Substitutions in a minibinder against Flavobacteriales shikimate kinase

The target was shikimate kinase from Flavobacteriales.

Target sequence: MFYEFNSLKEEHKYNTIYLLGFMGAGKTSMGAAVAKRLGIRFIDTDDYIALMQGSSVKQLIENQGEGHFRKLEKNALLSIMKDNDRKIIATGGGMPCYEDNMERMMSSGYTIYLEWPLDVLHDRIKNSIERPLIQLNKDRLKSFLKEELNKRESIYKCADLTLEMPSVESLYNSILSIP

Starting binder sequence: SSEDERNLTPEERLDARMDRHSEFKESLKELAKRPDVTYEEAKREVDEYVEREEERAKGLPDEEEAREFVKRARGVLEDILEAAEKAEERRKRQ

In silico complex, binder last:
């Protein structure tokens, strides 16, 4: 029934919370943990796209290109916007930066940027083998990530809220405090 | 698990299928990280997941859509199976 779900502030003006951030920011892990505590839906847009297409994101990009994948991200956003259920959305790192997606997110939900120092993001990513295009030597990877973050950070900082070095607890409390 | 999905809306059934897939995918990723993982072990887990989901699909109002979802969900997991296979092959060469 509606035990903890109705204790979530009904007066805040958004049912959808978008988590933004660079790769390694913890959007999926923290988003899923907080959604579970709140008793609301959690959607990772990469998982959503992969399941609708029947192929992993890696395979979609390899077979059809990054530009096609960005179009799939836009279509996923439009589908998510149609649903008025309370939910937390973990967005892809480049998703807010494509076309008018950031405007669409800000007009349909509350946006939270999960901000981390580059060194922390680098440490989290350098041990991941899931991203073969990022398997560069240590010096090239860090400079590549710095370049990519610099391109995106101004968009991320347009979010309604920036959380520096968030935890599950600080994200949870921030969501409960949405005006 | 013991819920009767026949009384859910099509959207609720899809959400449930996506949630179960996400939970299974995370467990499969953890299995694939084990230093002693084999391809056959990972494949058996995927096959069992597929069998459970196909059984759930039987008799649903949207049975055909549910079966198509299971096919797509299986396809999404191929990268994890490939990772387990490659990890096993690297161990055999050492």
């Amino acid at each position: 029934m509606f035990y903890e779900f109705n204790s979530l502030k009904e007066e805040h003006k958004y049912n959808t919370i978008y988590l933004l951030g660079f790769m390694g920011a913890g959007k999926t892990s923290m988003g899923a943990a907080v959604a579970k505590r709140l008793g609301i839906r959690f959607i990772d847009t990469d998982d959503y796209i992969a399941l609708m297409q029947g192929s992993s994101v890696k395979q979609l990009i390899e077979n059809q290109g990054e530009g096609h994948f960005r179009k799939l991200e836009k279509n996923a956003l439009l589908s998510i916007m149609k649903d008025n259920d309370r939910k937390i959305i973990a967005t892809g790192g480049g998703m807010p930066c494509y076309e008018d997606n950031m405007e669409r997110m800000m007009s349909s939900g509350y946006t939270i940027y999960l901000e981390w120092p580059l060194d922390v993001l680098h440490d989290r990513i350098k041990n991941s083998i899931e991203r073969p295009l990022i398997q560069l030597n240590k010096d090239r990877l860090k400079s590549f990530l710095k370049e990519e973050l610099n391109k995106r950070e101004s968009i991320y900082k347009c979010a309604d809220l920036t959380l520096e070095m968030p935890s599950v607890e600080s994200l949870y409390n921030s969501i409960l405090s949405i005006p | 698990s013991s819920e009767d999905e026949r009384n859910l809306t099509p959207e609720e059934r899809l959400d449930a299928r996506m949630d179960r897939h996400s939970e299974f995918k995370e467990s499969l990723k953890e299995l694939a990280k084990r230093p002693d993982v084999t391809y056959e072990e990972a494949k058996r887990e995927v096959d069992e997941y597929v069998e459970r989901e196909e059984e759930r699909a039987k008799g649903l109002p949207d049975e055909e859509e549910a079966r198509e979802f299971v096919k797509r969900a299986r396809g999404v997991l191929e990268d994890i199976l490939e990772a387990a296979e490659k990890a096993e092959e690297r161990r055999k060469r050492q």

All structures and binding effects described here were predicted by computation, not measured.

The first mutant, D19M+H21F, was read as a probable gain in affinity. In the binder's second helix, Met19 reached target Phe42, where Asp19 had made no stable contact. Phe21 kept the histidine's contact with target Leu51 and added Asp47. The pose shifted, and binder Ser22 gained a hydrogen bond to Asp47. Extra nonpolar packing may explain the gain, though neither substitution was isolated. Both were carried forward.

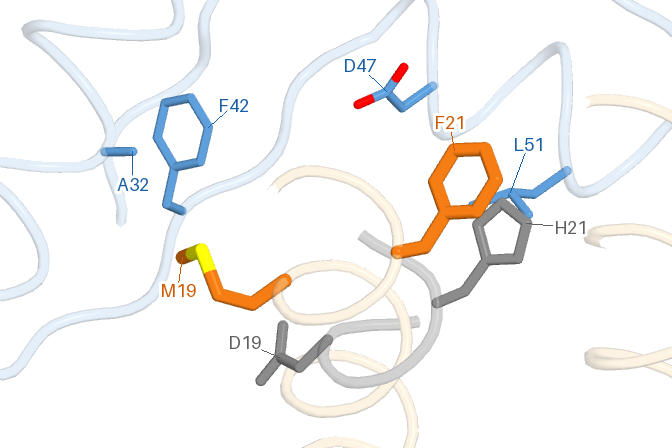
H21F and D19M near target Phe42, Asp47 and Leu51, with old side chains gray, new ones orange and target residues blue. Each close-up shows one of several predicted models, with close polar atoms joined by dashes; only those that persist from model to model count as bonds in the text.

D79W was predicted to make a far looser binder than the best design so far. Asp79, in the fourth helix, had hydrogen-bonded to the backbone of target Ser56 and touched Gln59. Tryptophan left no reliable pose, suggesting that this polar site could not accommodate a bulky ring.

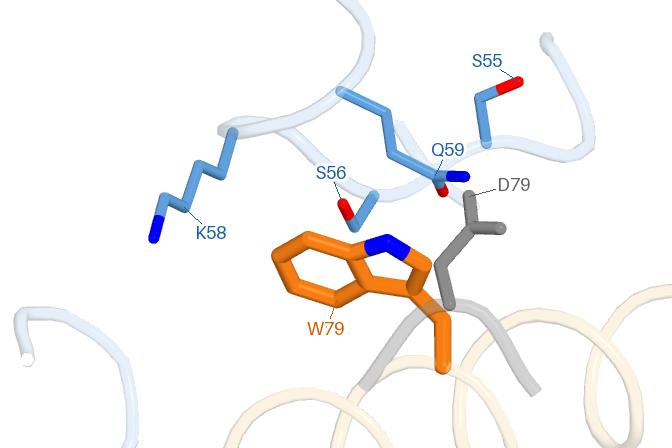
D79W near target Ser56 and Gln59.

Binding computed for E41Q+V70I was essentially unaltered. Neither position, in the binder's third and fourth helices respectively, held a stable target contact before or after. The pair was not kept.

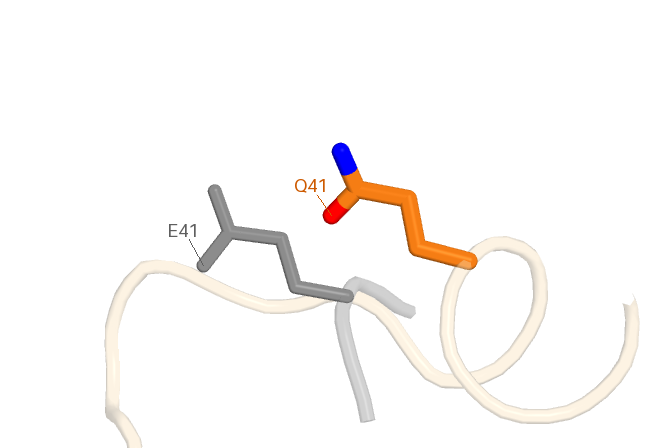
E41Q, with no target residue close enough to be drawn.

F21R sharply lowered predicted binding. Phe21 had rested against target Asp47 and Leu51, and the mutant could not be placed with confidence. Arginine might have paired with the aspartate, but a compact ring, as in histidine or phenylalanine, apparently suited the leucine better.

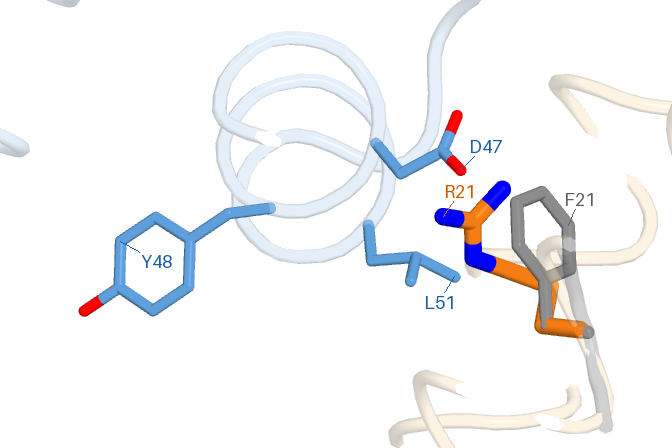
F21R, overlaid on the earlier design's pose, near target Asp47, Tyr48 and Leu51.

According to the model, E11R likely enhanced binding. Glu11, in the second helix, had no lasting contact, whereas Arg11 formed salt bridges with target Asp83 and Asp85. These presumably outweighed its closeness to the positively charged target Arg41. E11R was retained.

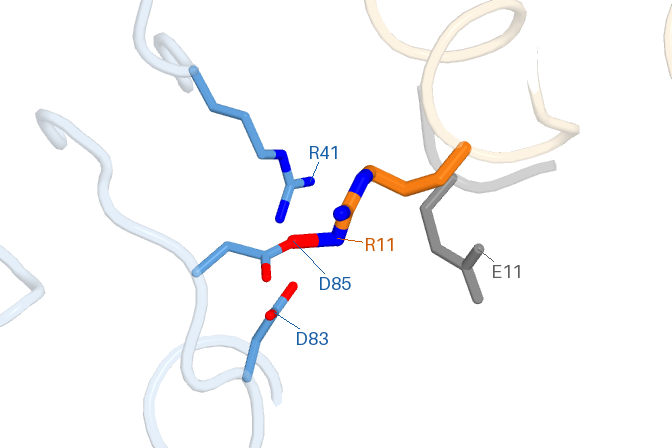
E11R near target Arg41, Asp83 and Asp85.

The reading for D15P+K25S+F69E was a probable large loss in affinity. Pro15 still touched target Arg41 but lacked the aspartate's salt bridge, and Ser25 lost the lysine's bridge to target Asp47. Glu69 only grazed target Leu51, against which phenylalanine had packed. The pose moved, and binder Arg11 lost target Asp83. Proline may also have strained the helix, but the damage could not be apportioned.

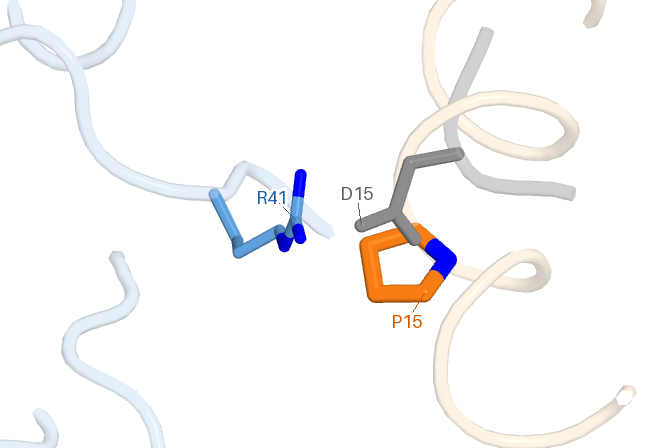
D15P near target Arg41.

D15E+K29H likely made a looser binder than the best design so far. Glu15 preserved the salt bridge to target Arg41, and His29 hydrogen-bonded to target Glu130, where Lys29 had made no stable contact. These contacts did not explain the loss, and the pair was discarded.

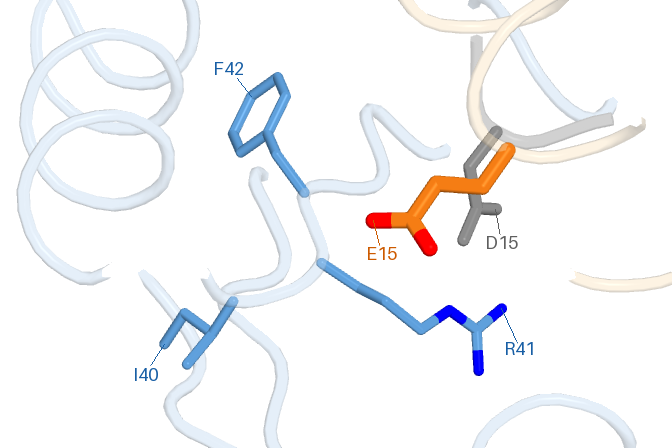
D15E near target Ile40, Arg41 and Phe42.

Weaker binding was computed for R11E+I80F. Glu11 gave up the bridges to target Asp83 and Asp85. Phe80 packed against target Ile129 and Glu130, whereas isoleucine had only brushed Ser56. The pose shifted, creating salt bridges elsewhere but costing binder Arg72 its packing on target Leu51 and Met52. Reversing E11R plausibly contributed, while the effect of Phe80 remained unresolved.

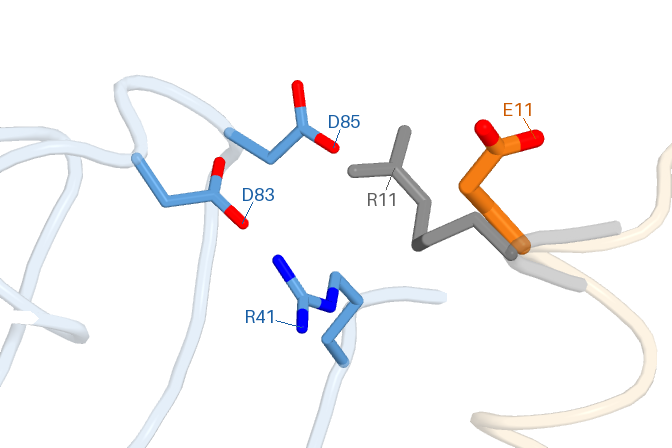
R11E near target Arg41, Asp83 and Asp85.

S22M+G75N raised predicted binding. Position 22 exchanged its hydrogen bond to target Asp47 for packing against Thr28, Ala32 and Phe42. Asn75, like the glycine before it, scarcely reached target Gly54, although nearby binder Asp79 gained a hydrogen bond to target Ser55. Methionine's nonpolar contacts offered a plausible but unisolated explanation. Both substitutions entered the best design so far.

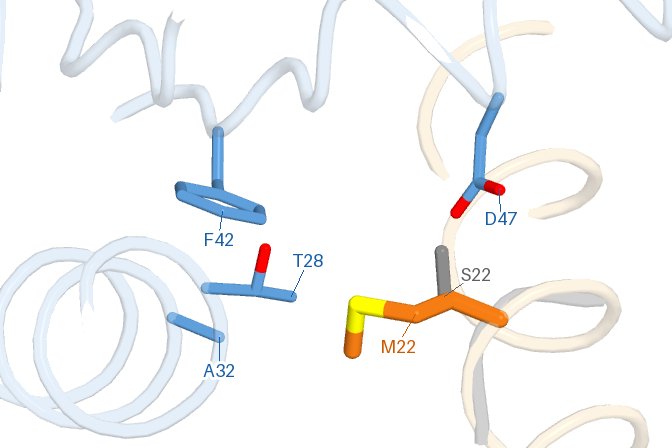
S22M near target Thr28, Ala32, Phe42 and Asp47.

The model indicated that E26M likely had no effect on binding. Glu26, in the second helix, had no stable partner, and methionine only skimmed target Thr28 and Ser29, perhaps too lightly to matter. It was not adopted from this mutant.

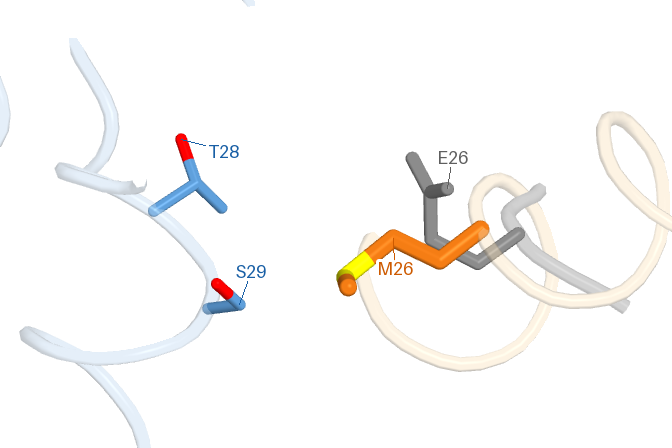
E26M near target Thr28 and Ser29.

M18H+M22V+K29E was read as probably making no real difference to affinity. His18 packed against target Tyr48 and Leu51 as methionine had. Val22 kept target Phe42 and traded Thr28 and Ala32 for Asp47, suggesting that methionine's reach was dispensable. Position 29 made no stable contact with either charge. The best design so far stood.

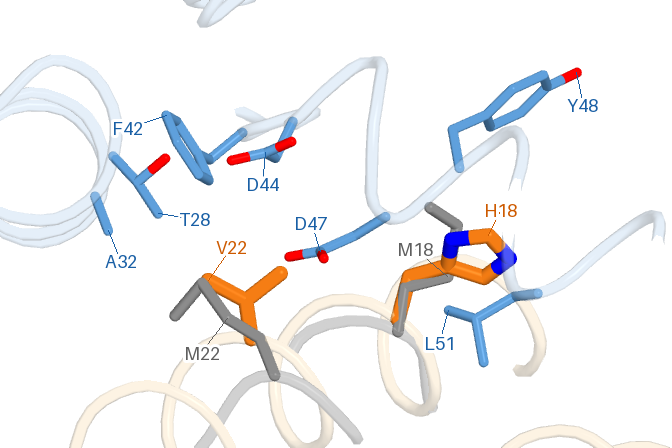
M22V and M18H near target Phe42, Asp47, Tyr48 and Leu51.

K33A likely made the binder neither tighter nor looser. Lysine had grazed target Ser128 and alanine grazed Ile129, so this second-helix position seemed peripheral. Lys33 was left in place.

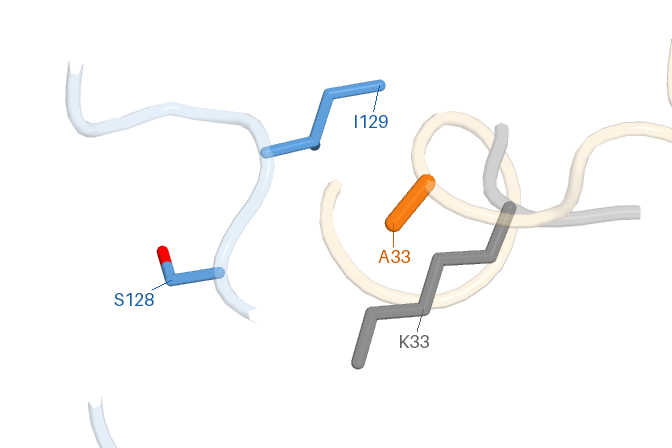
K33A near target Ser128 and Ile129.

Computed binding for M18H alone was about the same as for the best design so far. The ring again took over methionine's packing against target Tyr48 and Leu51, suggesting that either shape could cover this surface. Met18 remained.

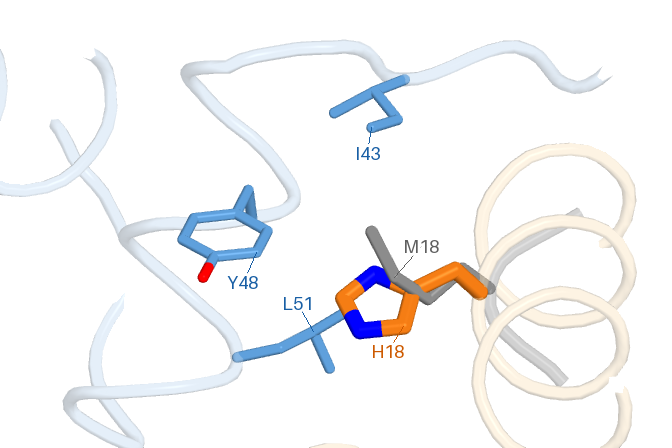
M18H near target Tyr48 and Leu51.

D15I greatly lowered predicted binding. Asp15 had formed a salt bridge with target Arg41, which isoleucine could not do, and no dependable pose emerged. Together with the proline-containing mutant, this pointed to a need for negative charge here, although the glutamate-containing mutant showed that keeping the bridge was no guarantee.

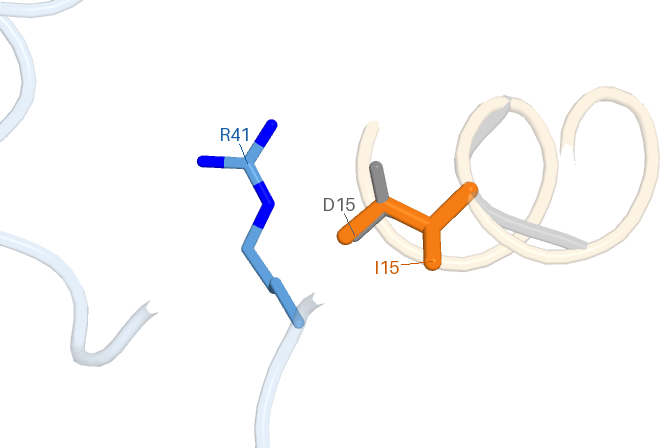
D15I, overlaid on the earlier design's pose, near target Arg41.

By the model's account, K25R likely left binding unchanged. Arginine kept the lysine's salt bridge to target Asp47 and added one to Asp44. One positive charge seemingly served as well as the other, and Lys25 stayed.

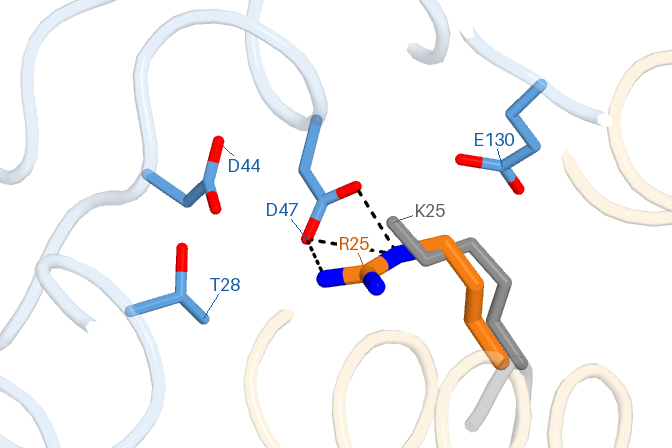
K25R near target Asp44 and Asp47.

The reading for M22V+E26M+A84V was a probable gain in affinity. Val22 packed against target Asp47 in place of Thr28, Ala32 and Phe42, while Met26, unlike the glutamate, settled against Thr28 and Ser29. Position 84, in the fourth helix, had no stable contact before or after. In the shifted pose, binder Met19 reached target Ala32, and binder Asp79 rearranged its hydrogen bonds and touched target Lys58. Because E26M alone and M22V in another combination had been neutral, the gain may have reflected joint repacking or an indirect effect of Val84. All three were carried forward.

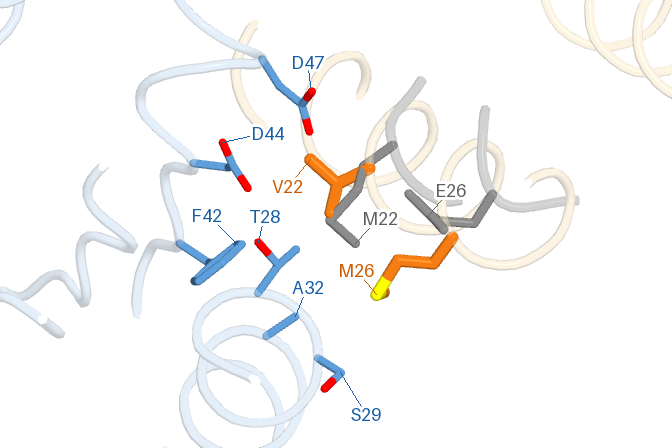
M22V and E26M near target Thr28, Ser29, Ala32, Phe42 and Asp47.

A87L likely left the binder neither tighter nor looser than the best design so far. Leucine, in the fourth helix, packed against target Ile129, which alanine had only brushed. The added contact brought no evident benefit and was not kept.

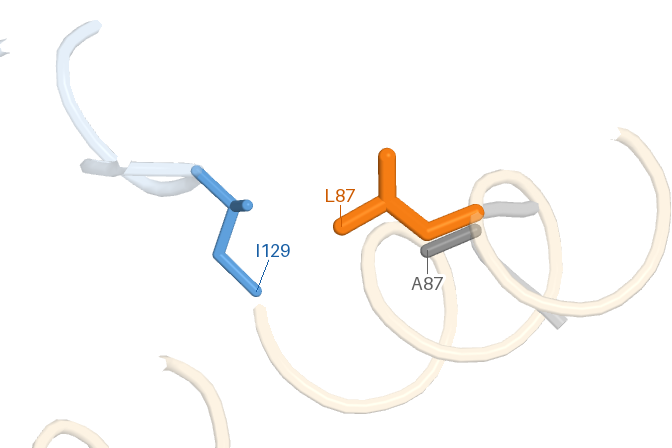
A87L near target Ile129.

The best design overall was therefore the M22V+E26M+A84V mutant, which differed from the start by E11R+D19M+H21F+S22V+E26M+G75N+A84V. It was predicted to bind far better than the starting design, with a confidently modelled interface.

Final binder sequence: SSEDERNLTPRERLDARMMRFVEFKMSLKELAKRPDVTYEEAKREVDEYVEREEERAKGLPDEEEAREFVKRARNVLEDILEAVEKAEERRKRQ

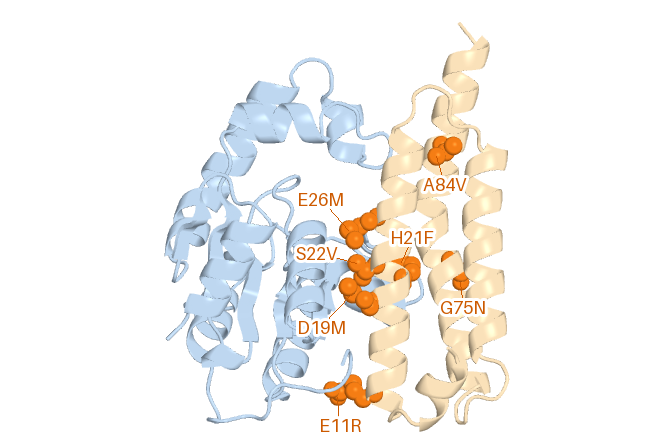
The final complex, with the target pale blue, the binder pale orange and side chains differing from the start as orange spheres.

The predictions favored a binder whose second helix combined matched charges with nonpolar packing. The charges were Arg11 for target Asp83, Asp15 for target Arg41, and lysine or arginine at position 25 for target Asp47. Binder Lys29 also paired with target Glu130 in the final model. Target Leu51 was covered by binder Phe21, Phe69 and either methionine or histidine at position 18. Binder Met19, Val22 and Met26, each adopted in combination, packed along target Thr28, Ser29, Ala32, Phe42 and Asp47. In the fourth helix, Arg72 hydrogen-bonded to the backbone of target Leu51, Val76 lay against target Ala50, Ser55 and Ser56, and the small, polar Asp79 hydrogen-bonded to target Ser56 and Gln59.

The predictions most clearly disfavored removing the charge at binder position 15, placing arginine at 21 or placing tryptophan at 79. Simply adding a contact, whether to target Asp44 or Ile129, gave no predicted advantage.